The residue to know at this site is a tryptophan. Its broad aromatic ring is a hallmark of galectins, which use it to stack against the sugars they bind. It sits on a loop of the target, a galectin from Diprotodontia, the marsupial order that includes kangaroos and possums. The binder is a nanobody, and each design below altered the best version so far, called the running best. All structures here are computed, and each outcome is a predicted change in binding that nobody has measured.

Target galectin sequence: MPQNMYIQELDLHHGALIKIKGDILPNASVFKINLGKDQQKLGFHYNARFNYYGDLHTIICNDLSEARWGTEQRERNFPYVKGTTVEICISFEETAYKVTTHDGYEFTFPNRLQLEKLEFASFQGDFNVRKVDFD

Starting nanobody sequence: QVQLVESGGGLVQAGGSLRLSCTASGRTDEIEFTAWFRQAPGKEREFLATVYFGTGAKYYMDSVKGRFTISRDKGKNTVYLQMDSLKPEDTAVYYCTASLYDGPSKNYWGQGTQVTVSS

The two are predicted to dock like this:
Amino acid sequence: MPQNMYIQELDLHHGALIKIKGDILPNASVFKINLGKDQQKLGFHYNARFNYYGDLHTIICNDLSEARWGTEQRERNFPYVKGTTVEICISFEETAYKVTTHDGYEFTFPNRLQLEKLEFASFQGDFNVRKVDFD
Amino acid sequence: QVQLVESGGGLVQAGGSLRLSCTASGRTDEIEFTAWFRQAPGKEREFLATVYFGTGAKYYMDSVKGRFTISRDKGKNTVYLQMDSLKPEDTAVYYCTASLYDGPSKNYWGQGTQVTVSS
Repeated sequence: MPQNMYIQELDLHHGALIKIKGDILPNASVFKINLGKDQQKLGFHYNARFNYYGDLHTIICNDLSEARWGTEQRERNFPYVKGTTVEICISFEETAYKVTTHDGYEFTFPNRLQLEKLEFASFQGDFNVRKVDFD
Repeated sequence: QVQLVESGGGLVQAGGSLRLSCTASGRTDEIEFTAWFRQAPGKEREFLATVYFGTGAKYYMDSVKGRFTISRDKGKNTVYLQMDSLKPEDTAVYYCTASLYDGPSKNYWGQGTQVTVSS
């Protein structure tokens, strides 16, 4: 069964760096990273789909506020291989979240909710977290 | 995918009560939360209340807290909005929405049901 990790009461401000090292399961279908105020207000939802809901090797990003999802942003570059160890770095910036993966690929997702602080993080799905560092 | 159908709207006098229902069909065992919104003429769609299916947790906007109650019947795949002490400013089209636990990070919407509160 996939292990989920929830971190509350974070105090991360613009310029903060979130570094994640973890193992993608050999049979992975999907994993998710969420950053926000709490479970109801997510400034950044990161959904990596190996094969899920008809999506093959696709990263889908969005936000959630007041029970309403925003407009999806789909990323064509998919740097993950099932059963491998990966490093994912997320920079929380004033106007965007910047994602850099172990292969050097980089993209941004706009801070549409204009969050000043991240207080919540979660890691869900077919991904076992080894280490999370907040800088 | 999930389809949602609202019912229970209508005309009611100020101070009265009305109960709205929203019945879900399709992949209903994957619903993470449902919520009610409303849209008055010339205004943007307004969030009112949400309920999470796993935990049963409920959240209300201050404007309706104490007058409106959201509830669910998981066995019937139905969510309710009990509206008490209705005011003319509650006149709007009321929409039900749902989001799936591991779904595509989007809302599924019903067609809406009209509520009209006369003075």

Residues are numbered sequentially along each chain, not by an antibody scheme. The tryptophan is the target's Trp69. Around it lie polar and charged neighbors: Lys32, Gln39, Gln40, Arg49, Arg68 and Glu72, plus two tyrosines, Tyr52 and Tyr53. In the starting model, the nanobody's third loop (CDR3) reached Trp69 through Ser99, Ser105 and Asn107, while its first two loops (CDR1 and CDR2) covered the flanks.

## Design 1: tyrosine 52 to serine

The binder's Tyr52, in CDR2, rested its ring against the target's Gln40. This swap left a much smaller side chain there.

The predicted binding outcome for tyrosine 52 to serine, with the starting design as the point of comparison, was a large loss, so the start remained the running best. Ser52 only grazed Gln40, and the modelled binder shifted on the surface. The binder's Tyr59 also lost its packing on Gln40. Serine was probably too small to cover the glutamine.

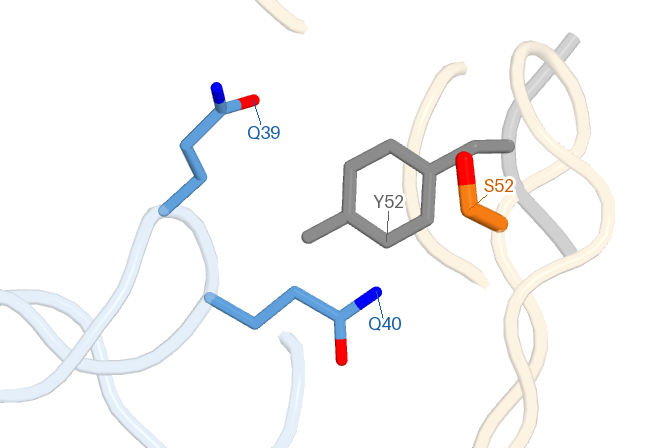
Tyrosine 52 to serine in the binder (old side chain gray, new one orange), near the target's Gln39 and Gln40 (blue). These views use one predicted model apiece and draw its polar contacts as dashes; the text goes by what most predictions agree on, which may be fewer bonds.

## Design 2: phenylalanine 33 to leucine, tyrosine 52 to serine

The serine swap was tried again, now with a change in CDR1. The binder's Phe33 nestled against Leu64 and Ala67 of the target, and Tyr52 still covered Gln40.

The double variant probably bound far less strongly than the running best, according to the prediction, and was dropped. The model did not settle on a pose that could be trusted, so no new contacts can be read from it. Since serine 52 alone had also fared badly, the pair doesn't show what leucine 33 did.

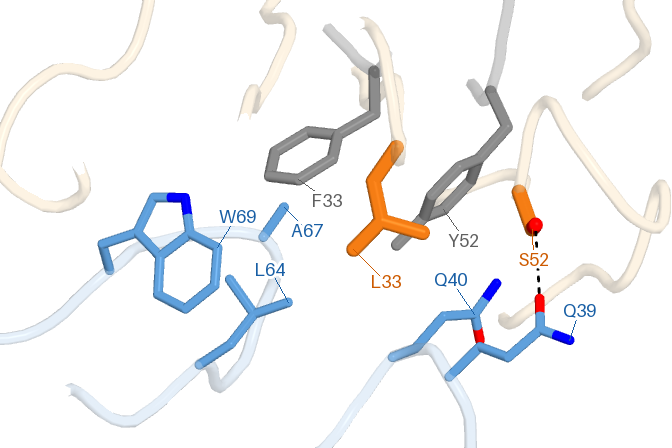
Phenylalanine 33 to leucine and tyrosine 52 to serine, with the target's Gln39, Gln40, Leu64, Ala67 and Trp69.

## Design 3: tyrosine 52 to leucine, aspartate 102 to phenylalanine

Here the binder's Tyr52, on Gln40, became leucine. In CDR3, Asp102 had formed a salt bridge with the target's Lys32 and met the target's Tyr52, partly through a backbone hydrogen bond.

Relative to the running best, this pair seemed to favor complex formation with the target, a plain predicted gain, and it became the new running best. Leu52 covered both Gln39 and Gln40. Phe102 spread over Val30, Lys32, Tyr52, Gln124 and Gly125, and its backbone bonded to Arg49. The binder's Glu32 picked up a salt bridge with Lys32, keeping an acid beside that lysine. The larger nonpolar surface at 102 likely helped, though the two swaps were not separated.

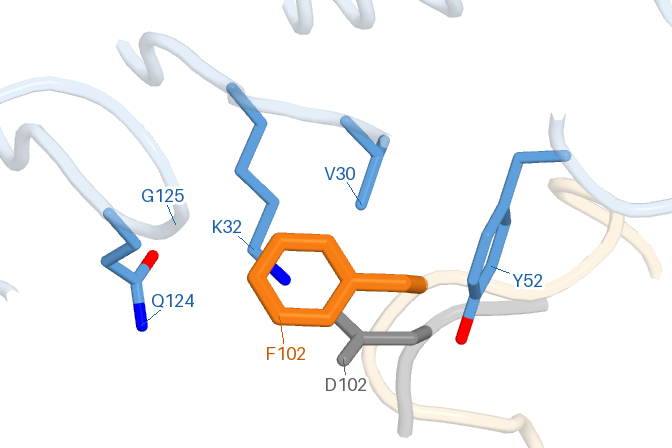
Aspartate 102 to phenylalanine, among the target's Val30, Lys32, Tyr52, Gln124 and Gly125.

## Design 4: phenylalanine 102 to tyrosine, proline 104 to isoleucine

Both swaps fell in CDR3. Phe102 had the broad contacts just described, and Pro104 leaned on the target's Tyr53.

The predicted outcome for this pair, with the running best as the point of comparison, was a plain loss, and it was not carried forward. Tyr102 kept its neighbors and gained a hydrogen bond to Asn4, but its backbone bond to Arg49 disappeared. Ile104 still touched Tyr53, while the binder's Ser105 lost a backbone hydrogen bond to Glu72. The contacts don't show which swap was responsible.

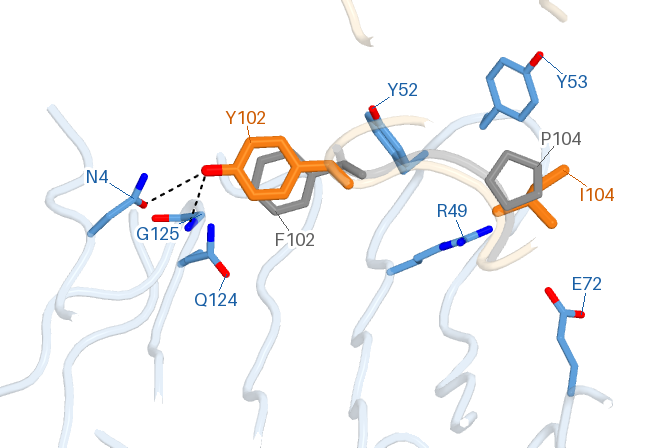
Phenylalanine 102 to tyrosine and proline 104 to isoleucine, near the target's Asn4, Arg49, Tyr52, Tyr53, Glu72, Gln124 and Gly125.

## Design 5: glutamate 32 to isoleucine, leucine 52 to isoleucine

The binder's Glu32, in CDR1, was paired with the target's Lys32 in a salt bridge. Leu52 covered Gln39 and Gln40.

The double variant probably bound much less strongly, the model suggested, and the running best stood. Ile52 still covered both glutamines, but Ile32 held no lasting contact. Phe102 also lost its touch on Lys32 and its backbone bond to Arg49. Removing the negative charge opposite Lys32 is a likely part of the cost, though the swaps came together.

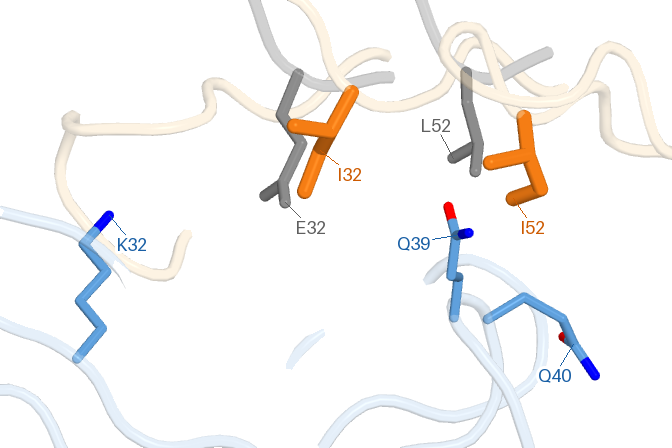
Leucine 52 to isoleucine and glutamate 32 to isoleucine, with the target's Lys32, Gln39 and Gln40.

## Design 6: leucine 52 to glutamine, phenylalanine 102 to arginine

Two nonpolar side chains became polar or charged: Leu52, over Gln39 and Gln40, and Phe102, over the patch from Val30 to Gly125.

Relative to the running best, the pair seemed to disfavor complex formation with the target, by a wide predicted margin, and it was set aside. The modelled pose moved. Gln52 found no lasting partner, and Arg102 ended up against Tyr53. The binder's Arg27 and Glu30 lost their contacts with Tyr53. A positive charge was probably a poor fit for a region that already holds Lys32 and Arg49.

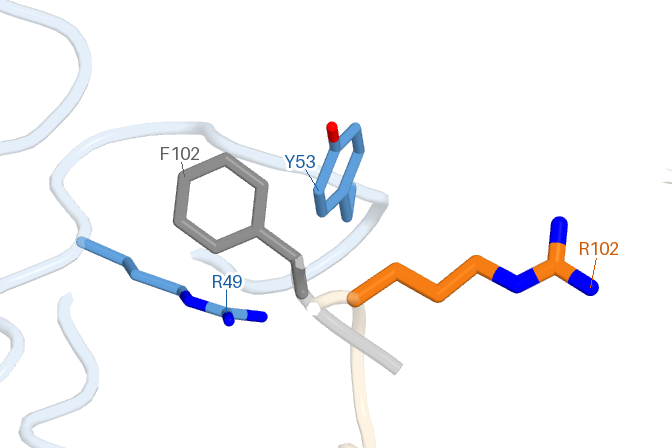
Phenylalanine 102 to arginine, with the old binder laid onto the new pose, near the target's Arg49 and Tyr53.

## Design 7: arginine 27 to histidine, phenylalanine 33 to valine, phenylalanine 102 to tyrosine

In CDR1, Arg27 packed against and hydrogen bonded to the target's Tyr53, while Phe33 touched Gln40, Leu64 and Ala67. Phe102 kept its broad CDR3 patch.

The predicted binding outcome for this triple swap, with the running best as the point of comparison, was a large loss, and nothing was carried forward. The computed pose was too uncertain to read contacts from. With three changes at once, the blame can't be assigned.

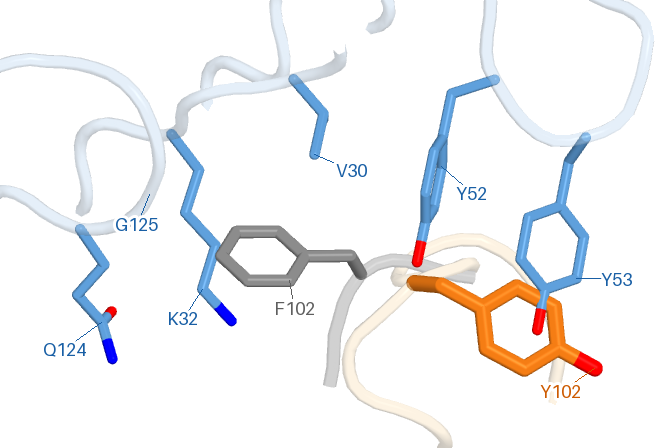
Phenylalanine 102 to tyrosine, with the variant laid onto the earlier design's pose, near the target's Val30, Lys32, Tyr52, Tyr53, Gln124 and Gly125.

## Design 8: glycine 54 to isoleucine

Gly54 sits in CDR2 and had no lasting contact with the target. The swap added a branched, nonpolar side chain.

The isoleucine 54 variant probably bound about as strongly as the running best, by the model's estimate, so the running best was left unchanged. Ile54 made no lasting contact either, which fits a result with no clear change.

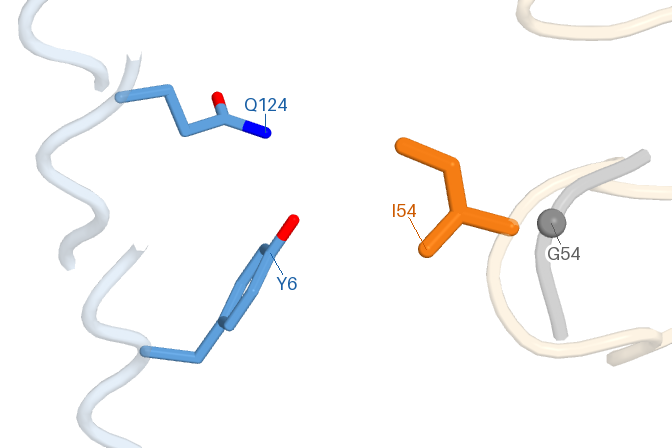
Glycine 54 to isoleucine, with the target's Tyr6 and Gln124.

## Design 9: leucine 52 to phenylalanine, tyrosine 101 to leucine, glycine 103 to aspartate

Leu52 covered Gln39 and Gln40. In CDR3, Tyr101 hydrogen bonded to the target's Asn4 and Gln124, packed on Gln124 and made a backbone bond to Lys32. Gly103 offered a backbone bond to Arg49.

Relative to the running best, the three swaps together seemed to favor complex formation with the target, a plain predicted gain, and this became the new running best. Phe52 stayed on both glutamines. Leu101 kept only the backbone bond to Lys32. Asp103 formed a salt bridge with Arg49 and touched Tyr53, while the binder's Thr55 gained contact with Gln39. Opposite charges at 103 and Arg49 may have helped, but the credit can't be divided.

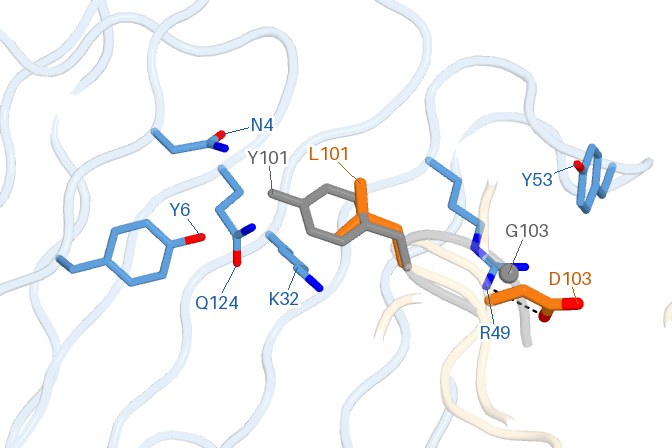
Tyrosine 101 to leucine and glycine 103 to aspartate, near the target's Asn4, Tyr6, Lys32, Arg49, Tyr53 and Gln124.

## Design 10: threonine 55 to arginine, proline 104 to leucine

In CDR2, Thr55 touched the target's Tyr6 and Gln39 and hydrogen bonded to Gln39. Pro104 now lay against His45, Asn47 and Trp69, with a backbone bond to Trp69.

The predicted outcome for this pair, with the running best as the point of comparison, was a plain loss, and it was dropped. Arg55 only brushed Tyr6, and Leu104 made slight contact with Arg49 and Ile60, away from the tryptophan. The binder's Ser105 also lost a hydrogen bond to Asn62. The larger side chains likely fit less well than the compact ones they replaced.

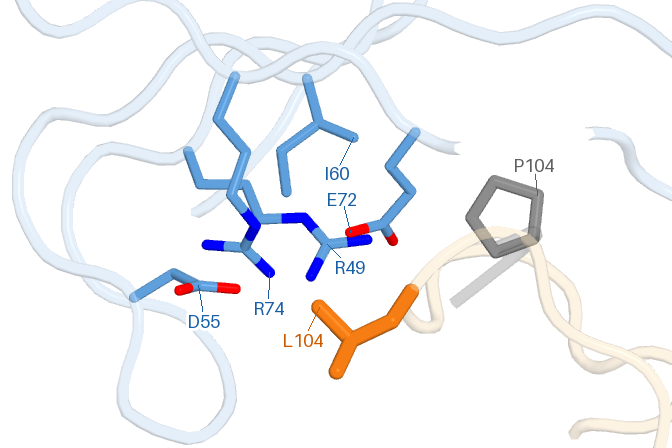
Proline 104 to leucine, with the old binder laid onto the new pose, near the target's Arg49, Asp55, Ile60, Glu72 and Arg74.

## Design 11: phenylalanine 102 to threonine, lysine 106 to isoleucine

Phe102 still covered Val30, Lys32, Tyr52, Gln124 and Gly125, with backbone bonds to Asn47 and Arg49. Lys106, also in CDR3, made only slight contact with Trp69.

The double variant probably bound less strongly, a plain loss in the prediction, so the running best stayed. Thr102 kept a backbone bond to Arg49 and bonded to the target's Tyr52, but the rest of the patch was uncovered. Ile106 touched Trp69 as lightly as lysine had. The smaller side chain at 102 is the likelier cause.

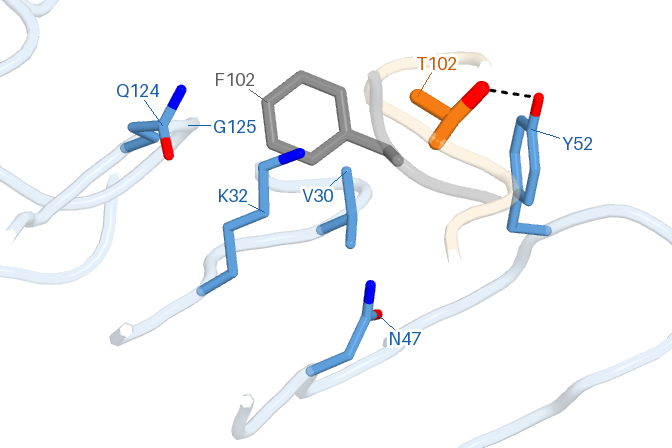
Phenylalanine 102 to threonine, near the target's Val30, Lys32, Asn47, Tyr52, Gln124 and Gly125.

## Design 12: phenylalanine 102 to tyrosine, aspartate 103 to threonine

Phe102 held the same patch as before. Beside it, Asp103 made its salt bridge with Arg49 and touched Tyr53.

Relative to the running best, this pair seemed to leave complex formation with the target about unaffected, as far as the model could tell, and it was not carried forward. Tyr102 kept every contact of phenylalanine, and its side chain added a hydrogen bond to the backbone of Gly125. Thr103 kept Tyr53 but lost the salt bridge. The new bond may have offset the lost one.

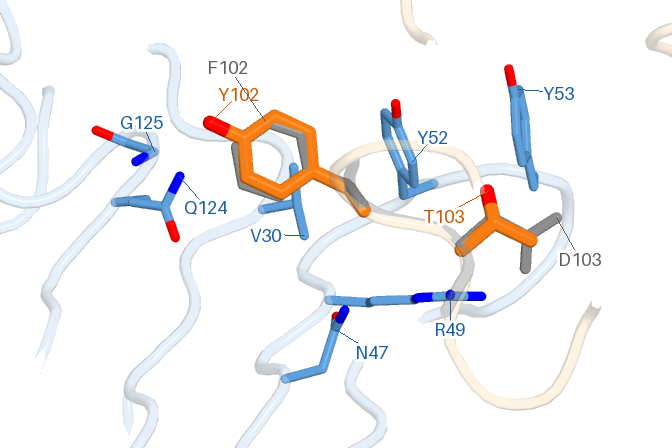
Phenylalanine 102 to tyrosine and aspartate 103 to threonine, near the target's Val30, Asn47, Arg49, Tyr52, Tyr53, Gln124 and Gly125.

## Design 13: arginine 27 to asparagine, phenylalanine 33 to isoleucine

Both swaps were in CDR1. Arg27 packed on and hydrogen bonded to Tyr53, and Phe33 filled the space by Leu64 and Ala67.

The predicted binding outcome for this pair, with the running best as the point of comparison, was a large loss, and the running best stood. Once more the model gave no pose firm enough to interpret. Losing the aromatic ring at 33 may have mattered, but arginine 27 changed too.

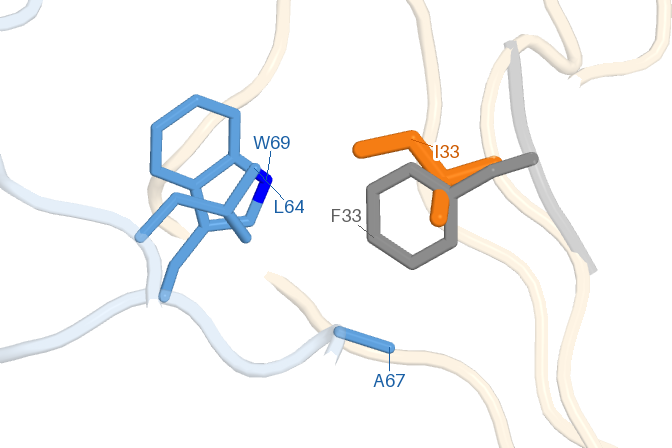
Phenylalanine 33 to isoleucine, near the target's Leu64, Ala67 and Trp69.

## Design 14: arginine 27 to leucine, phenylalanine 52 to glutamine, serine 105 to glutamine

This design changed all three loops. Arg27 held Tyr53, Phe52 covered Gln39 and Gln40, and Ser105 hydrogen bonded to Asn62 and Glu72.

The triple variant probably bound less strongly, a plain loss by prediction, and was not kept. Leu27 made no lasting contact, and Gln52 covered only Gln39. Gln105 turned to His45 and Trp69 instead. The binder's Thr28 and Asp29 picked up bonds to Tyr53 and Tyr52, evidently not enough to compensate. Leucine cannot replace arginine's hydrogen bond, but no single swap can be blamed.

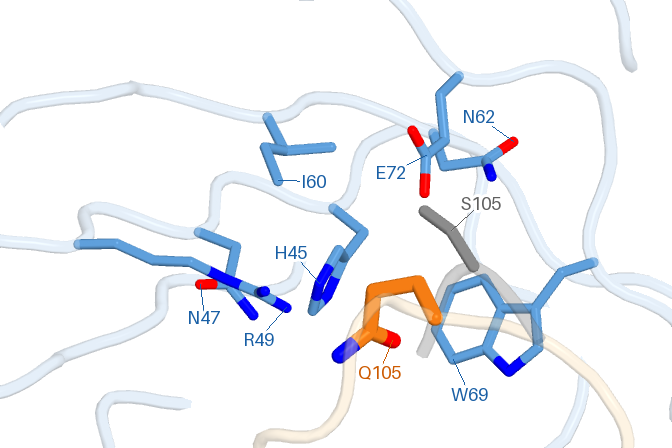
Serine 105 to glutamine, near the target's His45, Asn47, Arg49, Ile60, Asn62, Trp69 and Glu72.

## Design 15: phenylalanine 52 to tyrosine, phenylalanine 102 to tyrosine, aspartate 103 to threonine

This was design 12 with one more swap, at Phe52, which covered Gln39 and Gln40. Phe102 and Asp103 began with the contacts described there.

Relative to the running best, the trio seemed to disfavor complex formation with the target, a plain predicted loss, and it was set aside. Tyr52 kept both glutamines and added a hydrogen bond to the backbone of Gln39. However, the binder's Thr55 lost its contacts with Gln39, and Arg27 lost its hydrogen bond to Tyr53. Because the other two swaps had made no clear difference, the added hydroxyl at 52 is the likely source of the cost.

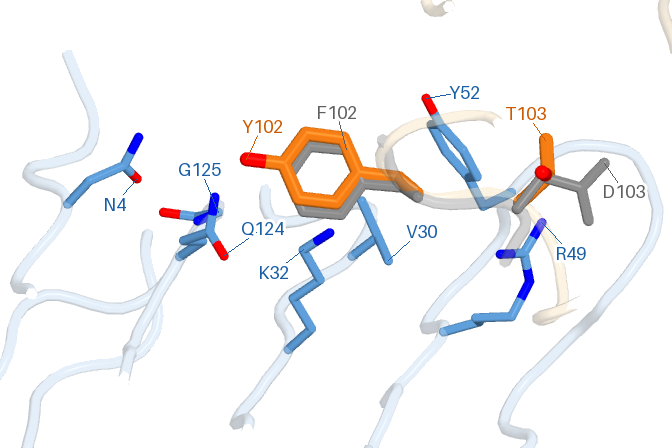
Phenylalanine 102 to tyrosine and aspartate 103 to threonine, near the target's Asn4, Val30, Lys32, Arg49, Tyr52, Gln124 and Gly125.

## Design 16: phenylalanine 52 to glycine, tyrosine 59 to valine, serine 105 to valine

In CDR2, Phe52 covered Gln39 and Gln40, and Tyr59 lay against Asp38 and Gln40. Ser105 bonded to Asn62 and Glu72.

The predicted outcome for this triple swap, with the running best as the point of comparison, was a large loss, and it went no further. Gly52 and Val59 each only skimmed Gln40, and Val105 touched Glu72 without any hydrogen bond. Stripping two aromatic rings from one flank probably exposed too much of it.

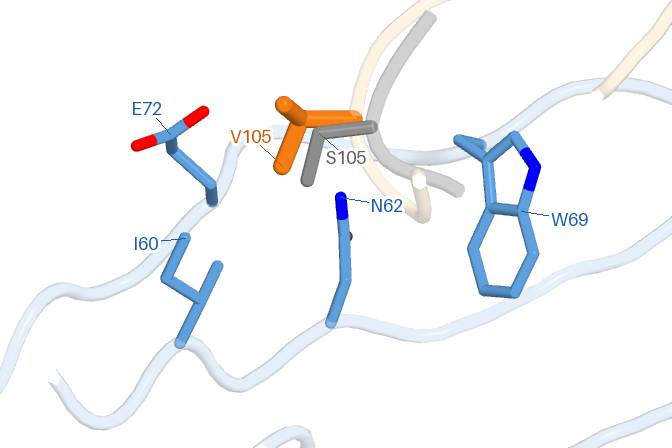
Serine 105 to valine, near the target's Ile60, Asn62, Trp69 and Glu72.

## Design 17: glycine 54 to isoleucine, on the newer background

This repeated the swap from design 8, now with Phe52, Leu101 and Asp103 in place. Gly54 again had no lasting contact.

The isoleucine 54 variant probably bound more strongly this time, a plain predicted gain, and it became the new running best. Ile54 made light contact with the target's Asn4, Tyr6 and Gln124. Tyr101 had earlier touched Asn4 and Gln124, so the smaller Leu101 may have left room for isoleucine. The contacts are slight, so that reading is tentative.

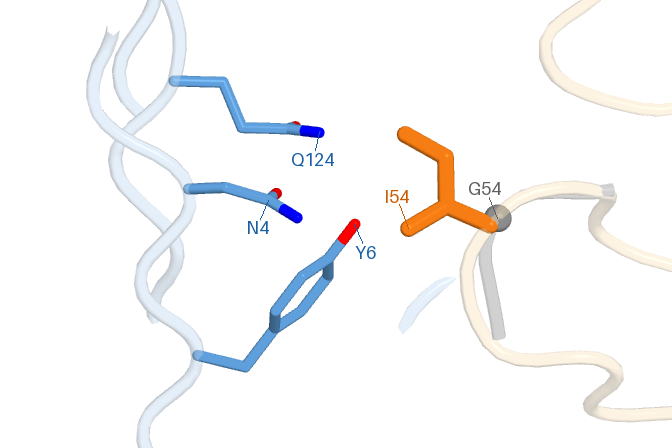
Glycine 54 to isoleucine, near the target's Asn4, Tyr6 and Gln124.

## Where it ended

The last design was the overall best, predicted to bind far better than the start. It carries five changes: phenylalanine 52, isoleucine 54, leucine 101, phenylalanine 102 and aspartate 103.

Final nanobody sequence: QVQLVESGGGLVQAGGSLRLSCTASGRTDEIEFTAWFRQAPGKEREFLATVFFITGAKYYMDSVKGRFTISRDKGKNTVYLQMDSLKPEDTAVYYCTASLLFDPSKNYWGQGTQVTVSS

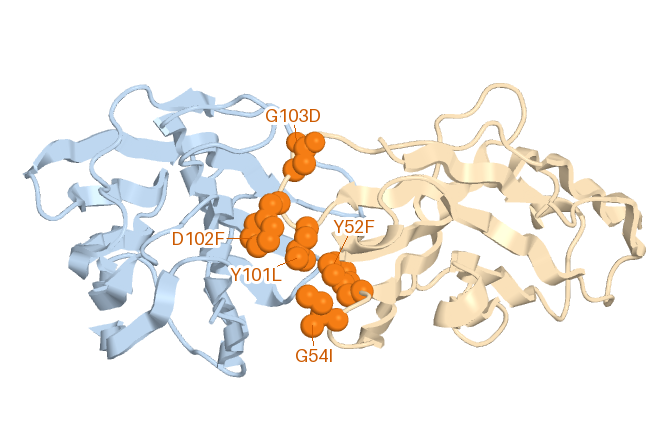
The whole final complex, with the target in pale blue, the binder in pale orange and the side chains that differ from the start as orange spheres.

## What this target wants from a binder

The predictions favor a large aromatic side chain at binder position 102, over Val30, Lys32, Tyr52, Gln124 and Gly125. Phenylalanine served well and tyrosine was tolerated in one pairing, while arginine and threonine appeared only in losing combinations.

Position 52 needs bulk over Gln39 and Gln40. Phenylalanine looks best, and tyrosine somewhat worse. Serine lost badly on its own, and glycine and glutamine appeared only in designs that lost.

In CDR1, the safest course is to keep Phe33 by Leu64 and Ala67, Arg27 on Tyr53, and Glu32 opposite Lys32. Every design that changed one of them lost, though always alongside other swaps. Near Trp69, the same caution covers Pro104 and Ser105, whose replacements also came only in losing groups.

Position 103 is more forgiving: aspartate can pair with Arg49, yet threonine cost nothing clear when tyrosine 102 came with it. Isoleucine 54 depends on its surroundings, so a neutral swap can merit a second try after its neighbors change.

What to avoid, on these predictions, is shrinking the aromatic contacts, removing the acid that faces Lys32, or adding positive charge near Lys32 and Arg49.